The target is a DUF3144 domain-containing protein from Chromobacterium.

Target sequence: MTSPSTLAKPPPAPSQEQQRLLSQTLDACAMAFNCFALLRSTLTALQSQTPPASHQYLLADLSIQVLDDYAARFQHLYAEVQQAPLEAVSETVTTEIPGA

Starting binder: QEEEEEEEEEEENIKIIKLLTVLIKLIDLEIAAYKSLKSVVKSNKKNSKKVKKAIKTLTKIIKSLTKIKKIAEKLLKKLLQ

Computed backbone of the complex, before any changes:
């Protein structure tokens, strides 16, 4: 029933441009997540060498809590993107989501 | 058929937009935390090779995260245009 009011011949080449966007996004995600994992491990190690009442311990603890919250939100969205593939096959994007 | 394909692509773009938005916020938090770590390392004021190497490594990580953030912002802008 939704007739496209105009067959907008959109210039976007849907699967090719979409595949590039997705690939670049996932690459950025992987690099940032690696830095998060290193950061979290580093902050944990700092805490083990710092008195628990110190400002450094408190800062590290708060940083880890906030980082973990955002990383969890990030991981949920990352999974959603991989579970809803491009209409074609996003074959090399790290996931085997069945496509048409 | 093409209408369905366009709707699926727009749905995927929305998911990518949400992911990039949270990614940029996560990167900002990472940069702030790494800068704080760099400040802590500098306050040890030892001129040891290990301290200098740690400062250099932290600086490189911050620069890398800044580049990643700029890439994510460009991708987000492209999707929101």
């Amino acid at each position: 029933m939704t007739s496209p009011s105009t067959l907008a011949k959109p210039p976007p080449a849907p699967s090719q441009e979409q595949q590039r966007l997705l690939s670049q996004t996932l690459d950025a995600c992987a690099m940032a997540f690696n830095c998060f994992a290193l950061l979290r491990s580093t902050l944990t190690a700092l805490q083990s060498q710092t008195p628990p009442a110190s400002h450094q311990y408190l800062l590290a603890d708060l940083s880890i809590q906030v980082l973990d919250d955002y990383a969890a939100r990030f991981q949920h969205l990352y999974a959603e993107v991989q579970q809803a593939p491009l209409e074609a096959v996003s074959e090399t994007v790290t996931t085997e989501i069945p496509g048409a | 058929q093409e209408e369905e394909e366009e709707e699926e692509e727009e749905e995927e773009n929305i998911k990518i937009i949400k992911l990039l938005t949270v990614l940029i916020k996560l990167i900002d938090l990472e940069i702030a935390a790494y800068k704080s770590l760099k400040s802590v390392v500098k306050s040890n004021k030892k001129n040891s090779k290990k301290v200098k190497k740690a400062i250099k490594t932290l600086t490189k990580i911050i620069k890398s995260l800044t580049k990643i953030k700029k890439i994510a912002e460009k991708l987000l802008k492209k999707l929101l245009q």

Every structure and binding outcome here is a prediction drawn from a modeled interface, not a measurement.

Problem: A54->L and L75->I edit the binder's second helix, where A54 has no steady contact and L75 touches target Q24. How does predicted binding stack up against the starting design?

Solution: Ahead of it. I75 reaches target L21 as well as Q24, while L54 has no steady partner and binder I16 leaves target T25. The added nonpolar contact may help, though neither edit is tested alone. Both enter the template, the best design so far, on which later variants build.

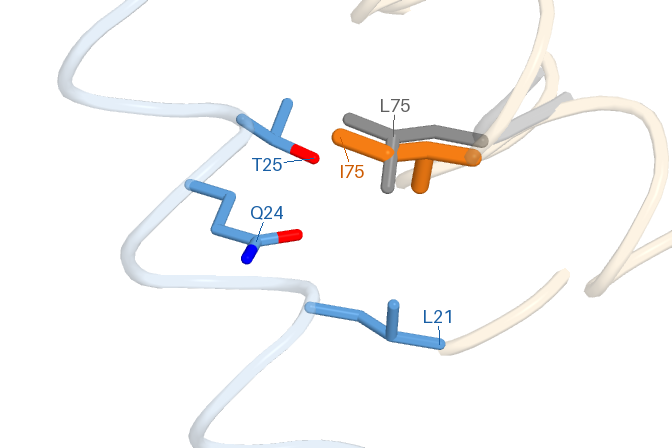
L75->I near target L21, Q24 and T25, with the old side chain gray, the new one orange and target residues blue. The close-ups each come from a single predicted structure, whose polar contacts are dashed; the text goes by what most predictions agree on, which may be fewer bonds.

Problem: I16->L changes a first-helix residue touching target L22 and V81, and I75->N changes one touching target L21 and Q24. What happens to predicted binding?

Solution: It likely stays put. L16 keeps only V81, while N75 keeps L21 and hydrogen-bonds to Q24 and T25. Those bonds may offset the lost nonpolar contact. The template is unchanged.

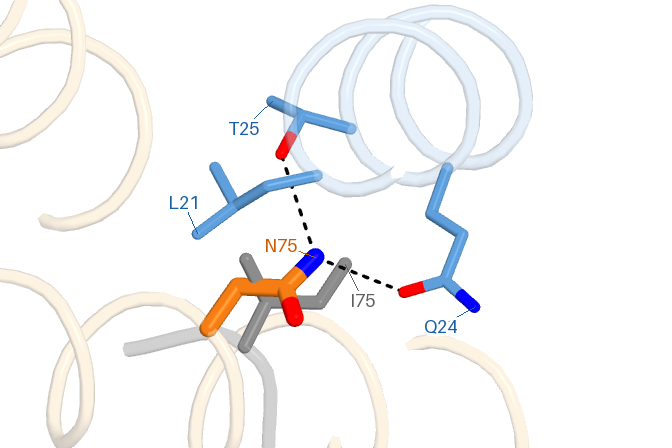
I75->N beside target L21, Q24 and T25.

Problem: E30->W replaces a first-helix glutamate that touches target C35, F36 and L39 and hydrogen-bonds to the F36 backbone. Is predicted binding diminished?

Solution: No, it is undiminished. The binder shifts, and W30 meets target F36, L39, L43, S63 and L67. The broad ring may compensate for the lost hydrogen bond, but the edit is not kept.

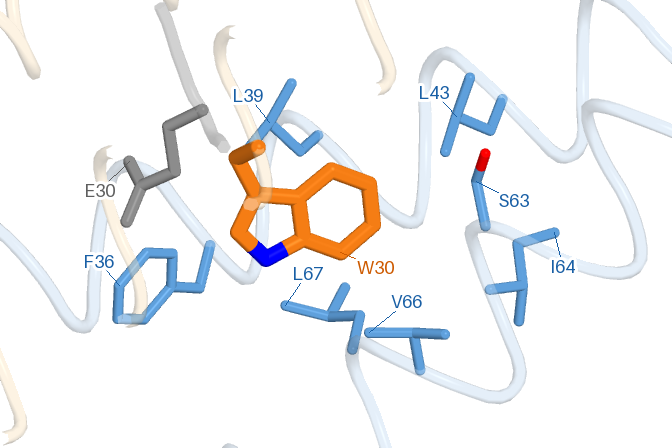
E30->W among target F36, L39, L43, S63 and L67.

Problem: L19->M alters a residue nestled among target C29, F74, L77, Y78 and V81, and L65->K alters a second-helix contact with target C35. How does the variant compare with the template in predicted binding?

Solution: It falls far behind, with no reliable placement on the target. Flexible methionine may fit the pocket less well, or lysine may bring charge to a nonpolar contact; the two cannot be separated here.

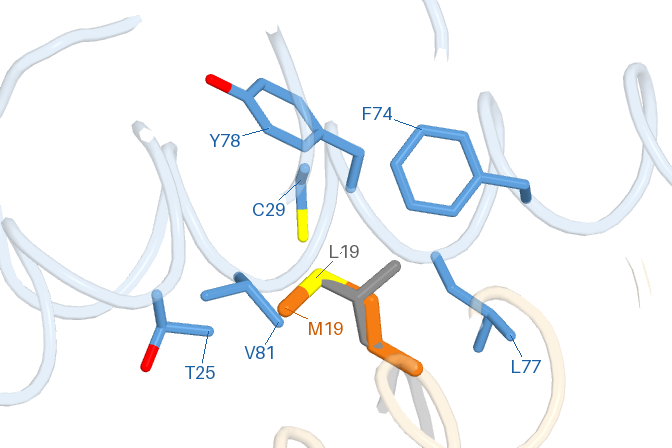
L19->M with target C29, F74, L77, Y78 and V81.

Problem: E30->N and L65->S change the glutamate beside target C35, F36 and L39 and the leucine against target C35. What happens to predicted binding?

Solution: It likely drops sharply. N30 keeps F36 and L39 but loses the hydrogen bond, and S65 only grazes C35. Since tryptophan is tolerated at 30, suspicion leans toward the loss of leucine's nonpolar bulk at 65, without proof.

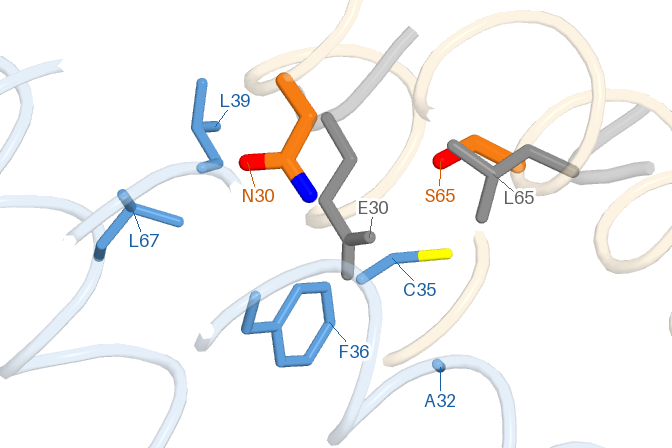
E30->N and L65->S near target C35, F36 and L39.

Problem: E9->P edits a first-helix residue touching target Q18, and L19->Q edits the leucine in the target pocket around F74 and Y78. Is predicted binding diminished?

Solution: Yes, greatly, and the modeled complex is too uncertain to show contacts. Burying a polar amide in an oily pocket is probably costly, though proline could also disrupt the helix.

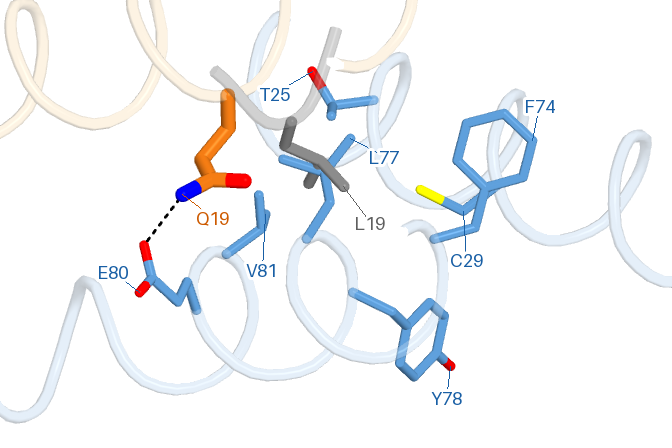
L19->Q with target C29, F74, L77, Y78 and V81.

Problem: L26->F edits the middle of the first helix, where leucine touches target F74. How does predicted binding stack up against the template?

Solution: Ahead of it. F26 keeps F74 and adds target F36, V66, L67 and Y70. Binder L23 and I27 also reach target F36, giving up contacts around target A28 to A32. The larger ring probably fills an aromatic hollow that leucine leaves partly empty. This edit joins the template.

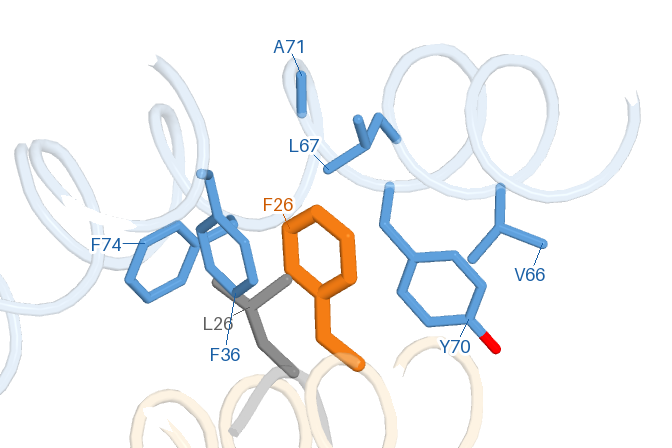
L26->F among target F36, V66, L67, Y70 and F74.

Problem: K18->R replaces a first-helix lysine that just brushes target L77. What happens to predicted binding?

Solution: It likely stays put. R18 lies more fully against L77, but a peripheral contact between a charged side chain and leucine probably adds little. The template keeps lysine.

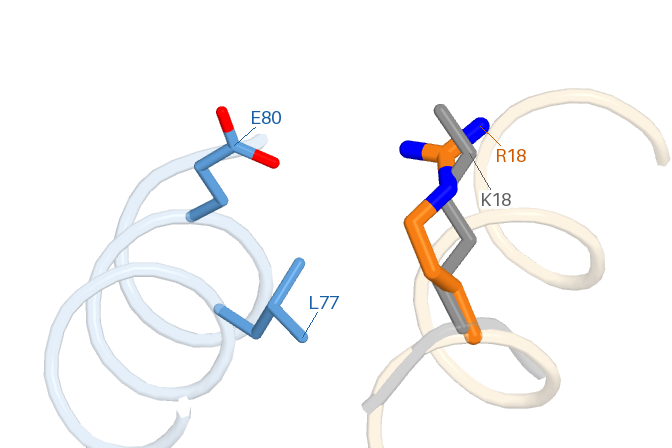
K18->R near target L77 and E80.

Problem: L54->N edits a leucine that, in the current template, rests against target T42, A45 and L46. Is predicted binding diminished?

Solution: No, it holds about steady. N54 keeps T42 and hydrogen-bonds to target Q49, so polar contact can apparently stand in for nonpolar contact here. L54 stays.

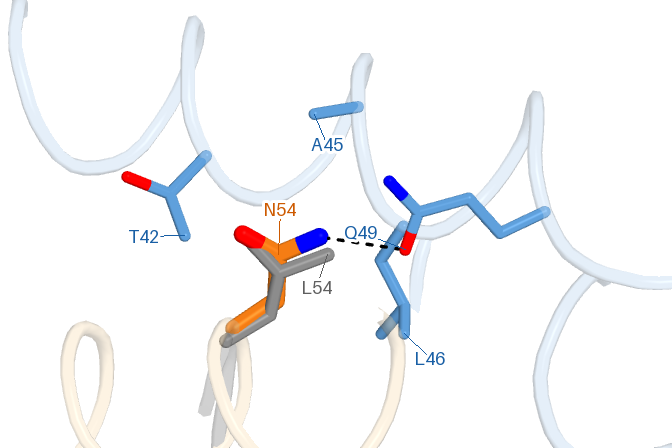
L54->N beside target T42, A45, L46 and Q49.

Problem: S36->A changes a first-helix contact with target L59, and N47->S changes a loop residue hydrogen-bonded to target Q56. Where does predicted binding stand relative to the template?

Solution: Roughly level, so neither edit is kept. A36 still touches L59, while S47 scarcely reaches Q56. The loop's hydrogen bond seems dispensable, perhaps because water can replace it.

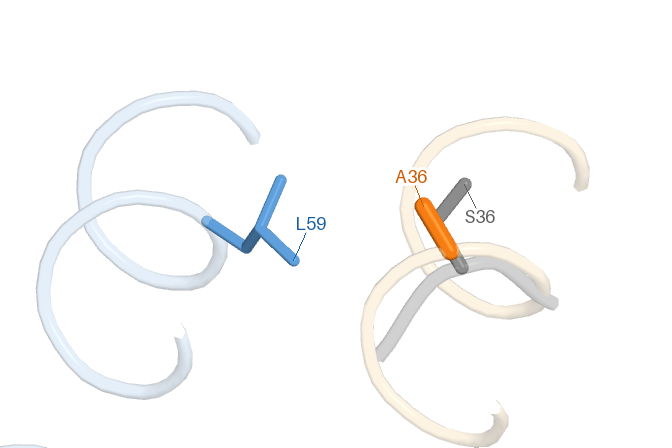
S36->A next to target L59.

Problem: E8->K edits a first-helix residue without steady contacts. E30->D shortens a glutamate that now touches target L39, V66 and L67 and hydrogen-bonds to S63 and the L67 backbone. What happens to predicted binding?

Solution: It likely changes little. K8 has no steady partner, and D30 keeps only L39. The contacts do not explain why so much can be lost. The template stands.

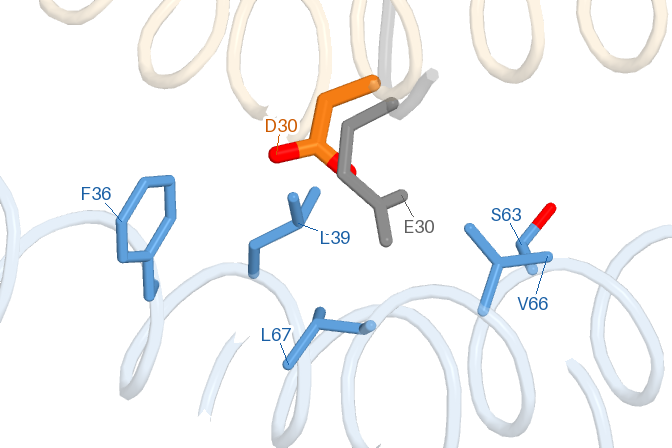
E30->D with target F36, L39, S63, V66 and L67.

Problem: E4->K and E12->A lie early in the first helix, where E4 has no steady contact and E12 touches target A84. Is predicted binding diminished?

Solution: No, it is about the same, and the template stays. K4 remains unengaged and A12 merely skims A84, suggesting that this end of the helix contributes little.

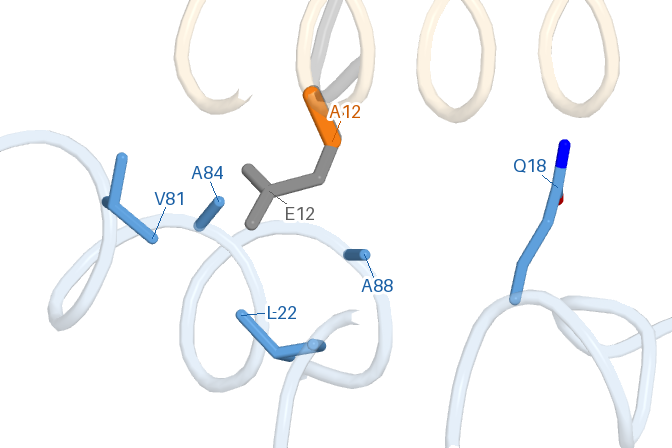
E12->A near target Q18, L22, V81 and A84.

Problem: E5->M replaces a first-helix residue with no steady partner, and V51->L enlarges a second-helix contact with target L46. How does predicted binding compare with the template?

Solution: Roughly level. M5 grazes target P12 and L51 adds target T50, while contacts with target Q56, Y70 and R73 slip elsewhere. Gains and losses may cancel, and neither edit carries forward.

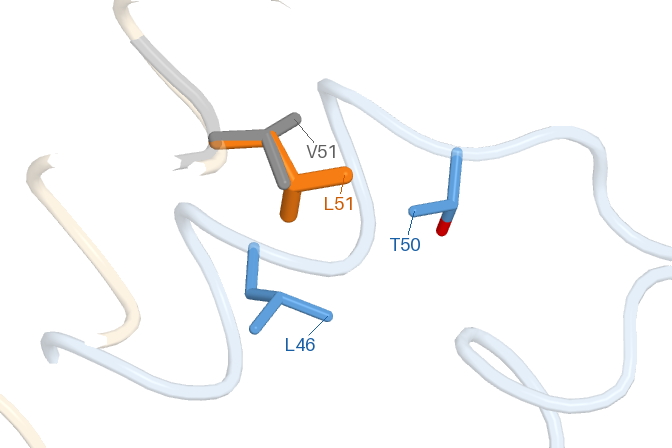
V51->L beside target L46 and T50, with the old binder laid onto the new pose.

Problem: V22->A trims a first-helix residue touching target R73 and L77, and I75->V trims one touching target L21 and Q24. What happens to predicted binding?

Solution: It likely stays put. A22 retains only faint contact with L77, while V75 keeps both partners. Neither site seems to need its full bulk, and the template is unchanged.

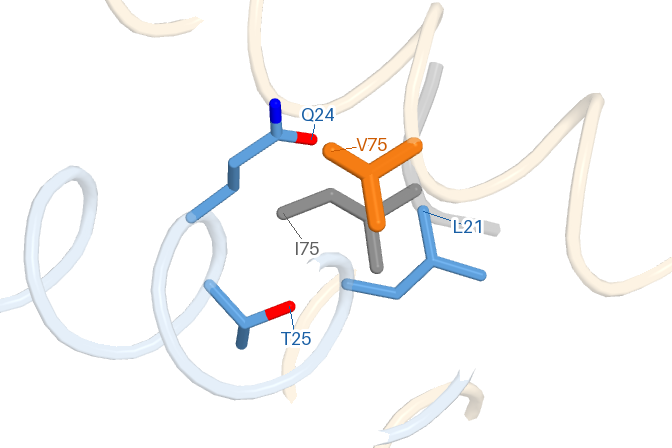
I75->V beside target L21, Q24 and T25.

Problem: L23->F changes a first-helix residue against target F36 and F74, and I68->W changes a second-helix residue against target A28, M31 and A32. Is predicted binding diminished?

Solution: Yes, severely. F23 trades F36 for A32, W68 loses A32, and binder F26 loses target F74, although binder K78 gains a salt bridge to target E17. One or both rings probably crowd a snug part of the interface.

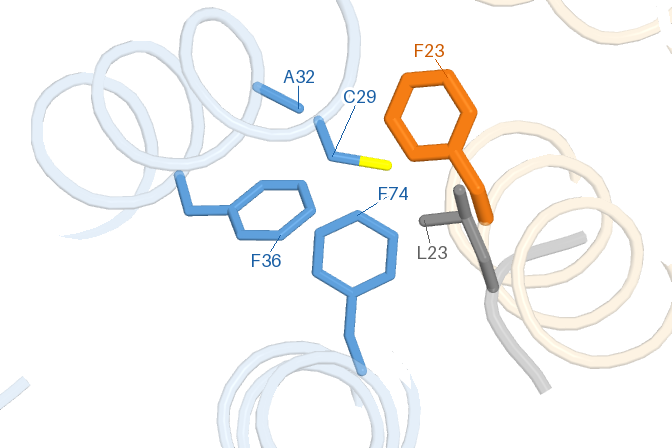
L23->F among target C29, A32, F36 and F74.

Problem: E12->L and K38->S edit the first helix, where E12 touches target A84 and K38 has no steady contact. How does predicted binding stack up against the template?

Solution: Roughly level. L12 meets target Q18 instead, and S38 remains unengaged. Swapping one peripheral contact for another seems to gain nothing, so the template stands.

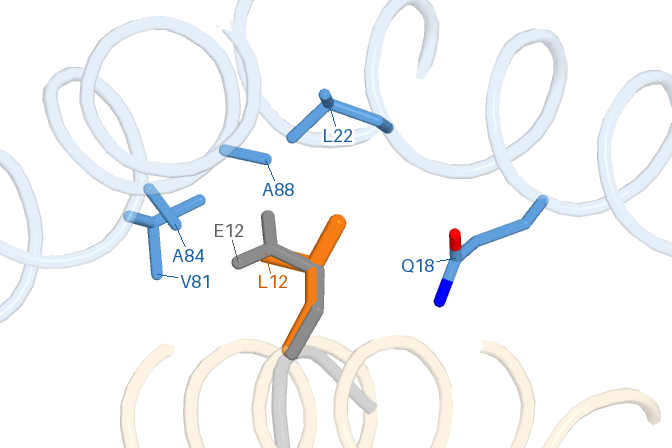
E12->L near target Q18, L22, V81 and A84.

Problem: E5->R edits a residue without steady contacts, and I61->M edits a second-helix residue touching target C35, L38 and L39. What happens to predicted binding?

Solution: It likely stays put, and neither edit is kept. M61 retains only L38, while R5 reaches target P12 and binder E9 and E12 hydrogen-bond to target S15 and Q18. These gains may balance the loss.

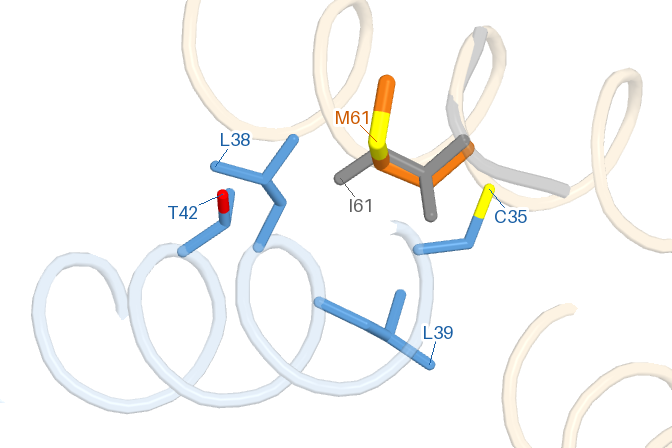
I61->M with target C35, L38, L39 and T42.

The best design overall carries A54->L, L75->I and L26->F. It has a confidently modeled interface and is predicted to bind better than the starting design.

Final binder: QEEEEEEEEEEENIKIIKLLTVLIKFIDLEIAAYKSLKSVVKSNKKNSKKVKKLIKTLTKIIKSLTKIKKIAEKILKKLLQ

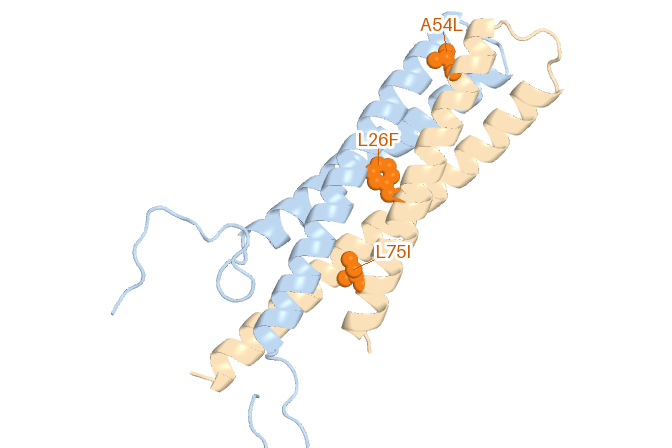
The final complex, with the target pale blue, the binder pale orange and side chains that differ from the start as orange spheres.

For this target, the predictions favor a nonpolar face spanning both binder helices. The clearest gain is phenylalanine at binder position 26, among target F36, V66, L67, Y70 and F74. Around it, they favor keeping binder L19 in the pocket of target C29, F74, L77, Y78 and V81, L23 against target F36 and F74, L65 against target C35 and F36, and I68 against target A28, M31 and A32.

They argue against methionine or glutamine at binder position 19, charged or small polar residues at 65, bulky rings at 23 and 68 together, and proline at 9, though each warning comes from paired edits. Binder positions 54 and 75 accept either aliphatic side chains or a hydrogen-bonding asparagine, and 30 tolerates tryptophan or aspartate. The other edits tried near the binder's N-terminus and in its loop leave predicted binding about the same.